Our target is a bacterial anti-sigma factor antagonist. The site we are looking at is a mostly helical surface, where leucines, a methionine and a phenylalanine lie alongside positively charged arginine and lysine side chains.

Here is the target: MKTTFKEEEKNFVMYFEGRLDTAASAEVEKSMAPLYECSGHDIILDCTALEYISSSGLRLFLGLLKAAKPKGSHVYLRNMNEDLRQVFAMTGFINLFEFI

And here is the starting binder, a nanobody: EVQLLESGGGEVQPGGSLRLSCAASGFTISGYNMSWYRQAPGKQREWVSTITDDDFEAYAESVKGRFTISRDNAKNTLYLQMSSLRAEDTAVYYCAATDIDRAIRLYFAGGPYTYWGQGTLVTVKP

Predicted complex (target, then binder):
């Protein structure tokens, strides 16, 4: 599991590559720390290379969404593949997030 | 036996209020994402609101500011407080409970992991 953080003028962007399983979640949580400084930016979670997400991974994304909302920052899930979108649908999370 | 039983539907005038309840039995709602959906005659079922197992609330844009989702884990009951009701809110409202961990673990096994209620009818008069 690999993450890459980029700061753009209007957005923080994090790229997720591989499997965000339970074993990876602690390390990914640490790498997400810059996203929590999100006031004045929106957040893009780029899922182009994301292959799998566990319940721990979903809760990391939800935790970020909860932190961003009072700061006025929107969170977008970009390029999520159809199989993973079905995981969001089956868990009831699909309507909580904005997909681009 | 797992059961979700909705109640509180009825007829109201535009601008009126109703409180829907969804009583769960056979499981505890504290570990579930709890949702309300609605289906108007001749339309697809649409999402209304979700409260996550850690109490994050989300709403469809069409109901934001008018509807409030809540739950009482001690009573094992989900609620939907509806206010400023409009004719377009007329629908059968369904309660749904999703076990997040089972849904992910068994994703490729092909089973549904969402329990559904039977629905309660809300009619907002034109």
């Amino acid at each position: 599991m690999k993450t890459t953080f980029k700061e753009e003028e209007k957005n923080f962007v994090m790229y997720f590559e591989g499997r965000l399983d339970t074993a990876a979640s602690a390390e990914v949580e640490k790498s997400m720390a810059p996203l929590y400084e999100c006031s004045g930016h929106d957040i893009i979670l780029d899922c182009t290379a994301l292959e799998y997400i566990s319940s721990s991974g979903l809760r990391l994304f939800l935790g970020l969404l909860k932190a961003a909302k009072p700061k006025g920052s929107h969170v977008y899930l970009r390029n999520m593949n159809e199989d993973l979108r079905q995981v969001f649908a089956m868990t009831g999370f699909i309507n909580l997030f904005e997909f681009i | 036996e797992v059961q979700l039983l909705e109640s509180g539907g009825g007829e109201v005038q535009p601008g009126g209020s109703l409180r829907l309840s969804c009583a769960a039995s056979g499981f505890t709602i504290s570990g579930y994402n709890m949702s309300w959906y609605r289906q108007a005659p001749g339309k697809q079922r649409e999402w209304v609101s979700t409260i996550t197992d850690d109490d994050f609330e989300a709403y469809a844009e069409s109901v934001k500011g008018r509807f409030t989702i809540s739950r009482d884990n001690a009573k094992n009951t989900l609620y939907l407080q509806m206010s400023s009701l409009r004719a377009e809110d007329t629908a059968v409202y369904y309660c749904a409970a999703t076990d997040i961990d089972r849904a992910i673990r068994l994703y490729f096994a092909g089973g549904p992991y969402t329990y559904w209620g039977q629905g309660t009818l809300v009619t907002v008069k034109p």

Numbering runs sequentially along each chain, without an antibody scheme. Every structure and binding outcome you will meet is computed, and none is measured.

We begin with N33T in CDR1, plus T98Y and I104L in CDR3, and this mutant is a better predicted binder. Binder residue 33 trades a hydrogen bond to the backbone of target Thr91 for contact with Gly92. The larger Tyr98 covers both of those target residues, where threonine reached only Thr91. Binder Leu104 stays against target Ser54 and Ser55 but shifts from Leu58 and Thr91 to Val87. We cannot divide the credit, and all three edits carry forward.

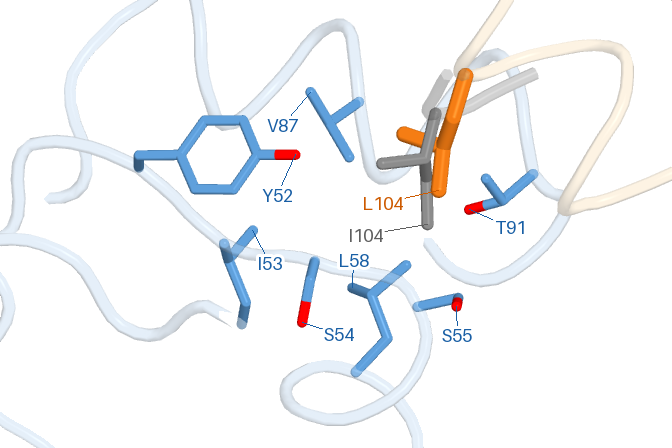
I104L beside target Ser55, Leu58, Val87 and Thr91, with the old side chain gray, the new one orange and target residues blue. Each close-up shows one of several predicted models, with close polar atoms joined by dashes; the text counts only contacts that most of the models share.

D54F, in CDR2, makes the modelled interaction weaker. The binder's aspartate forms a salt bridge with target Lys66, whereas phenylalanine simply rests against that lysine and Leu62, and binder Thr52 loses touch with Leu62. The charge pair is probably worth more than the added hydrophobic surface, and Asp54 stays.

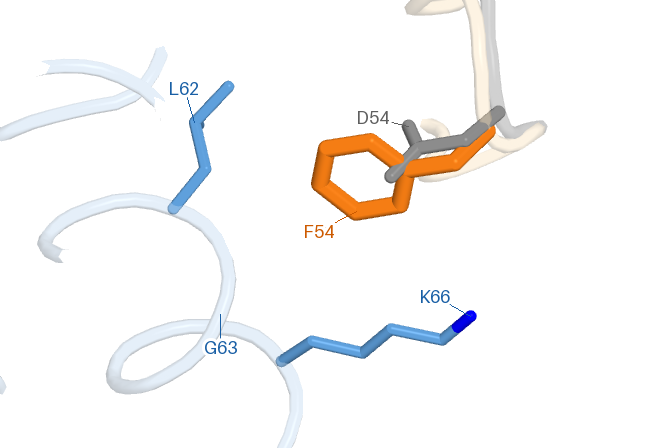
D54F with target Leu62 and Lys66.

Y98V, in CDR3, is predicted to be harmless, though no improvement. Valine keeps the contact with target Thr91 and gives up Gly92, which suggests that the aromatic ring is dispensable. The best design so far keeps its tyrosine.

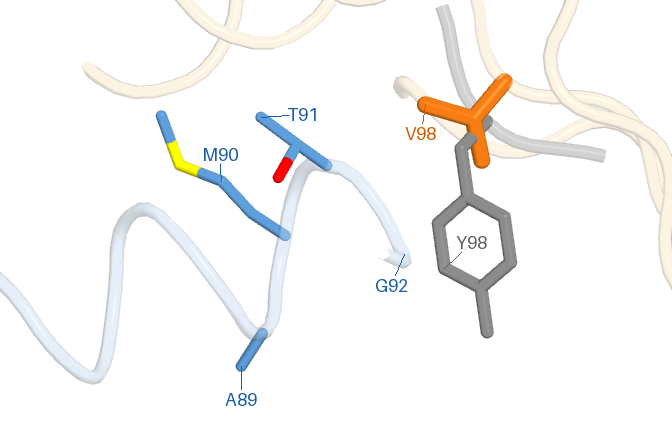
Y98V beside target Met90, Thr91 and Gly92.

With D53Y in CDR2, the modelled interaction gets stronger. The aspartate's salt bridge to target Arg59 goes, and tyrosine lies against Arg59, Leu62 and Phe93. Meanwhile binder Asp101 takes up a salt bridge with that arginine. So the binder seems to gain hydrophobic contact while still supplying a partner for the charge. This edit is kept.

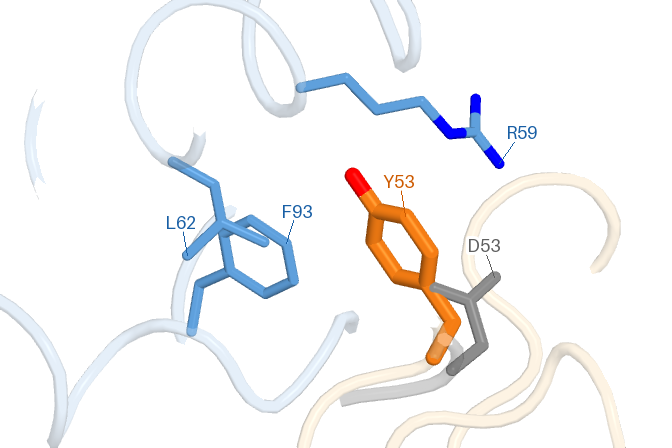
D53Y among target Arg59, Leu62 and Phe93.

Now take D54F together with the CDR3 edits Y113M and T114Y. This is a much poorer predicted binder, and it is set aside. The salt bridge to target Lys66 disappears again, and binder Tyr53 comes away from target Leu62 and Phe93. Binder residue 113 still meets target Met90, and 114 still only grazes it. The earlier result makes D54F a suspect, but the other edits may contribute.

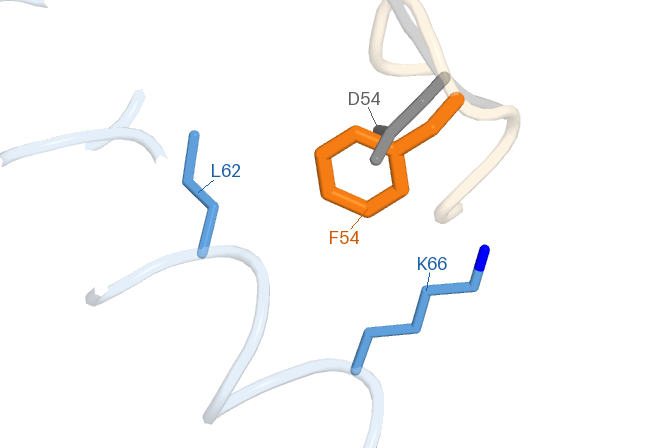
D54F near target Leu62 and Lys66.

D54Y on its own is predicted to be very damaging. The tyrosine lies against target Arg59, leaving Lys66 without its bridge. Binder Tyr53 also loses target Leu62, and binder Ile100 loses Ser55 and Leu58. Two different rings have now fared worse than aspartate, which argues for a small acidic residue here, and Asp54 remains.

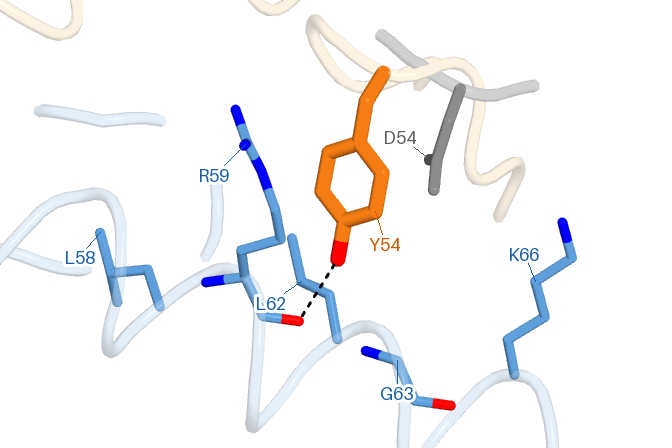
D54Y with target Arg59, Leu62 and Lys66.

T50L, also in CDR2, leaves the modelled interaction far weaker and is dropped. Both threonine and leucine touch target Leu96, and the mutant even gains contacts elsewhere, so the contacts do not explain this result.

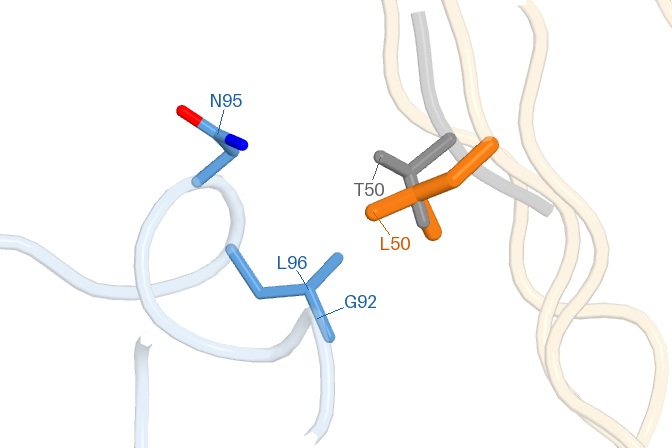
T50L beside target Gly92, Asn95 and Leu96.

T33R, F56Y and L104F, one edit in each CDR, are together predicted to be very harmful. In the best design so far, Thr33 touches target Gly92, Phe56 spans target Leu62, Leu65, Lys66 and Lys69, and Leu104 meets target Ser55 and Val87. The mutant cannot be placed reliably on the target, so we have no new contacts to compare. All three side chains grow, making crowding one possible cause, and none is kept.

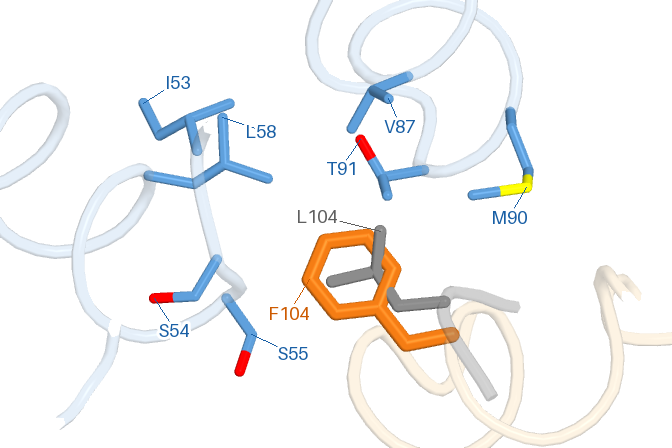
L104F with target Ser55, Leu58, Val87 and Met90.

Combining T50S and T52Y in CDR2 with L104I in CDR3 gives a far poorer predicted binder. Serine lacks the threonine's contact with target Leu96. The new tyrosine leaves target Leu62 for Phe93 and Leu96 and hydrogen bonds to the backbone of Thr91 and Gly92, while the isoleucine adds target Tyr52 and Ser54 to its neighbours. Yet binder Tyr53 loses target Leu62 and Phe93. The new contacts may come at the expense of more useful ones, and the combination is discarded.

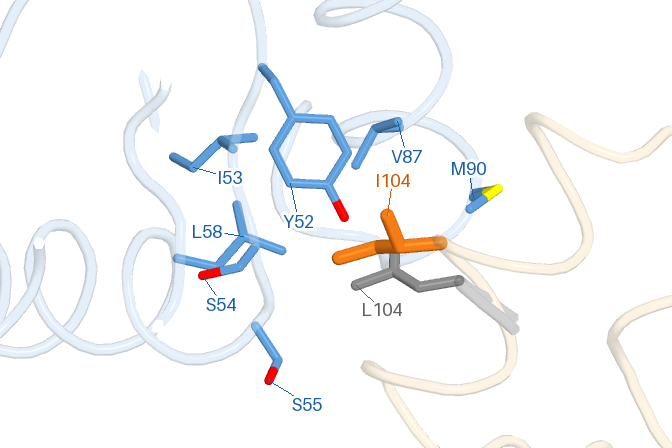
L104I near target Tyr52, Ser54, Ser55 and Val87.

D99N, in CDR3, is predicted to be helpful. Neither aspartate nor asparagine holds a lasting contact with the target. Nearby, binder Leu104 gains target Thr91 and binder Ile100 loses target Leu58, which hardly accounts for the gain. Removing the charge might help the loop settle, but that is a guess. Asn99 joins the best design so far.

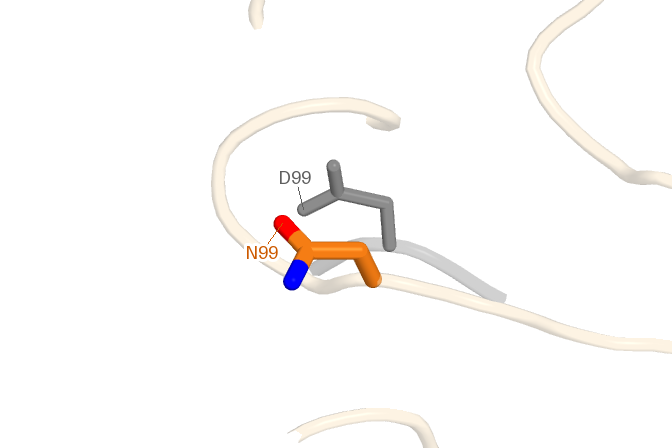
D99N, with no target residue close enough to be drawn.

T114I, further along CDR3, produces a poorer predicted binder. Either side chain merely brushes target Met90, and the contacts offer no explanation. Perhaps the hydroxyl matters within the nanobody itself. Threonine stays.

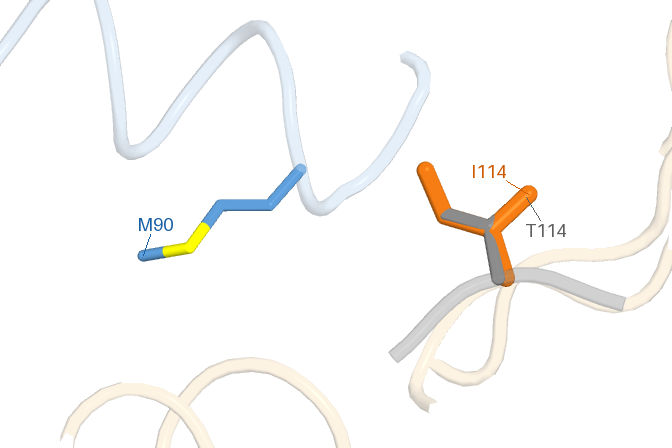
T114I beside target Met90.

With I100E in CDR3, the modelled interaction gets weaker. The binder's isoleucine nestles among target Ser55, Arg59, Thr91 and Phe93. Glutamate keeps Thr91 and makes a salt bridge to Arg59, but binder Asp101 loses its own bridge to that arginine. Apparently one charge pair just replaces another while hydrophobic contact is lost, so Ile100 is retained.

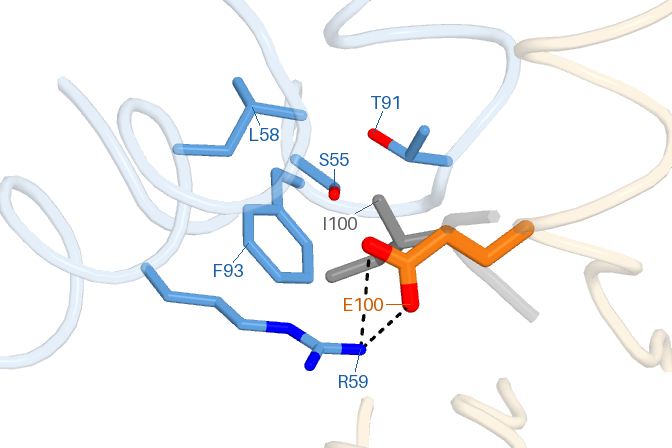
I100E among target Ser55, Arg59, Thr91 and Phe93.

Y98Q is predicted to be tolerated, with essentially no change. Tyrosine lies over target Met90, Thr91 and Gly92, while glutamine touches the latter two and hydrogen bonds to the backbone of Ala89 and Met90. Three quite different side chains have now served about equally, perhaps because each reaches target Thr91. We continue with Tyr98.

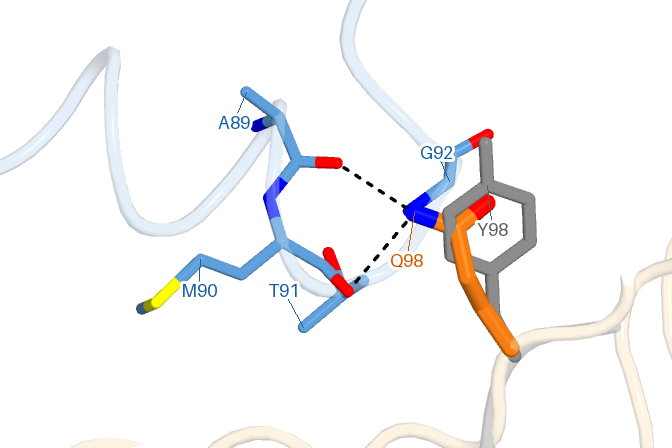
Y98Q with target Ala89, Met90, Thr91 and Gly92.

T50N and A58S in CDR2, made along with Y98L, are predicted to be highly damaging. Binder residue 50 exchanges its contact with target Leu96 for a hydrogen bond to the backbone of Gly92. Binder residue 58 remains at the fringe, and Leu98 touches only target Thr91. Elsewhere, binder Tyr53 loses target Phe93, and binder Tyr113 loses its hydrogen bond to target Gln86. The single edits at binder positions 50 and 98 point suspicion toward T50N, although this mutant does not isolate it. None carries forward.

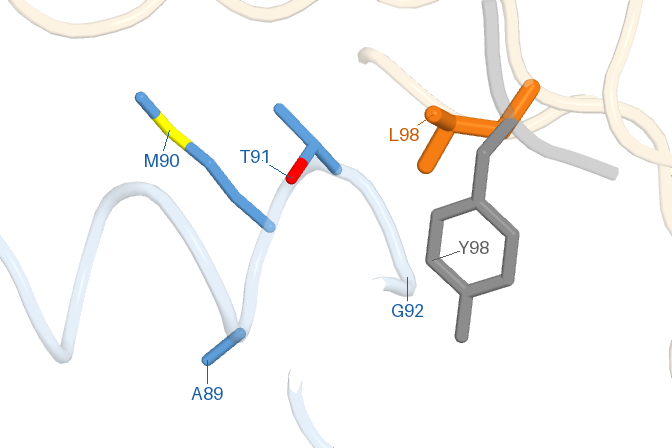
Y98L near target Met90, Thr91 and Gly92.

When T52Y in CDR2 comes with D101E and Y113L in CDR3, the modelled interaction gets much weaker. Beforehand, binder Thr52 touches target Leu62, binder Asp101 bonds to target Ser55 and Arg59, and binder Tyr113 engages target Gln86 and Met90. Afterward there is no trustworthy arrangement of the complex, so we cannot say which contacts survive or which edit is responsible. All three are left behind.

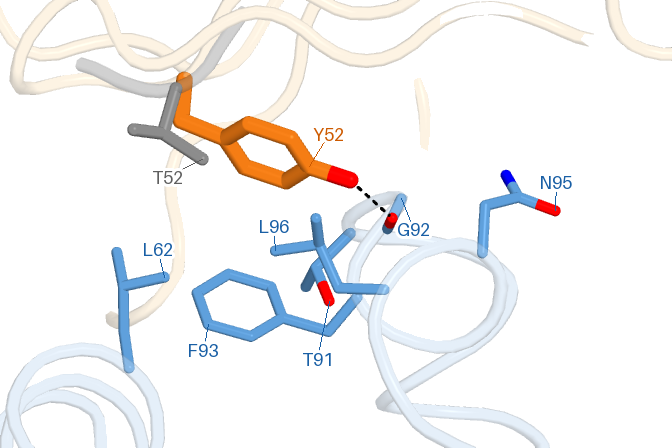
T52Y with target Leu62, Thr91, Phe93 and Leu96.

Y53G, in CDR2, makes a much poorer predicted binder. Glycine has no side chain to replace the ring's contacts with target Arg59, Leu62 and Phe93, and binder Asp54 sits less snugly against target Lys66. This supports the idea that the ring fills a useful space, though added loop flexibility could also play a part. Tyr53 stays.

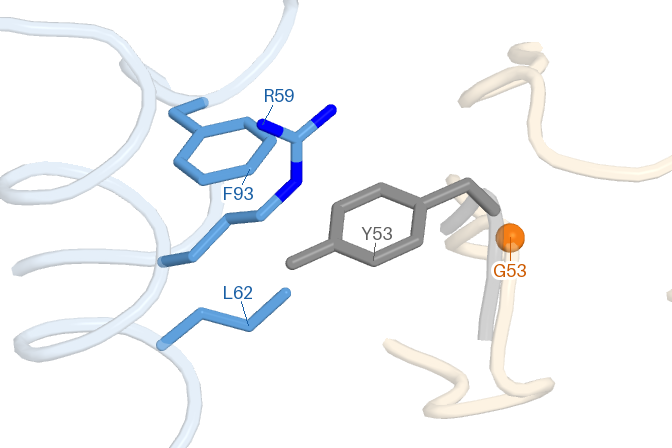
Y53G beside target Arg59, Leu62 and Phe93.

That brings us to the best design overall, which carries N33T, D53Y, T98Y, D99N and I104L. It is a far better predicted binder than the starting nanobody, and its interface is modelled with confidence.

Here is its sequence: EVQLLESGGGEVQPGGSLRLSCAASGFTISGYTMSWYRQAPGKQREWVSTITYDDFEAYAESVKGRFTISRDNAKNTLYLQMSSLRAEDTAVYYCAAYNIDRALRLYFAGGPYTYWGQGTLVTVKP

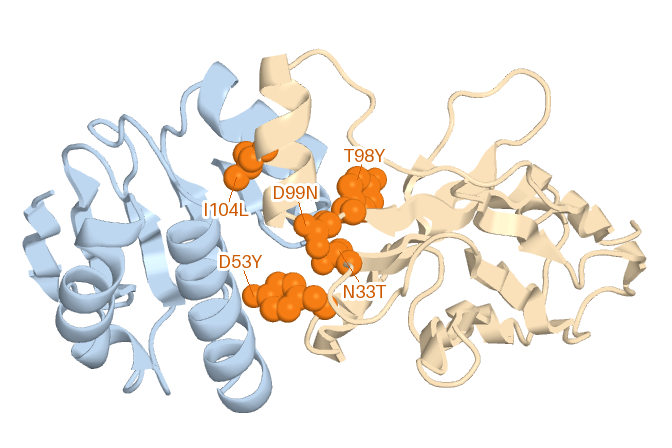
The whole final complex, with the target pale blue, the binder pale orange and side chains that differ from the start as orange spheres.

So what does this target want from a binder? In CDR2, the predictions favor an aromatic ring at position 53, set against target Arg59, Leu62 and Phe93, and an aspartate at 54 to pair with target Lys66. In CDR3, they favor hydrophobic Ile100 against target Thr91 and Phe93, with binder Asp101 answering the charge of target Arg59. Neutral asparagine is preferred to aspartate at binder position 99, while 98 accepts tyrosine, valine or glutamine.

Around that core, binder Phe56 covers the target helix from Leu62 to Lys69, and binder Leu104, Tyr107 and Tyr113 gather around target Met90, although no single edit tests their individual worth. The predictions argue against aromatic rings at binder position 54, glycine at 53, glutamate at 100, and larger hydrophobic replacements for the threonines at 50 and 114. They favor adding contact while keeping both of the target's salt bridges, at Arg59 and Lys66, supplied with acidic partners.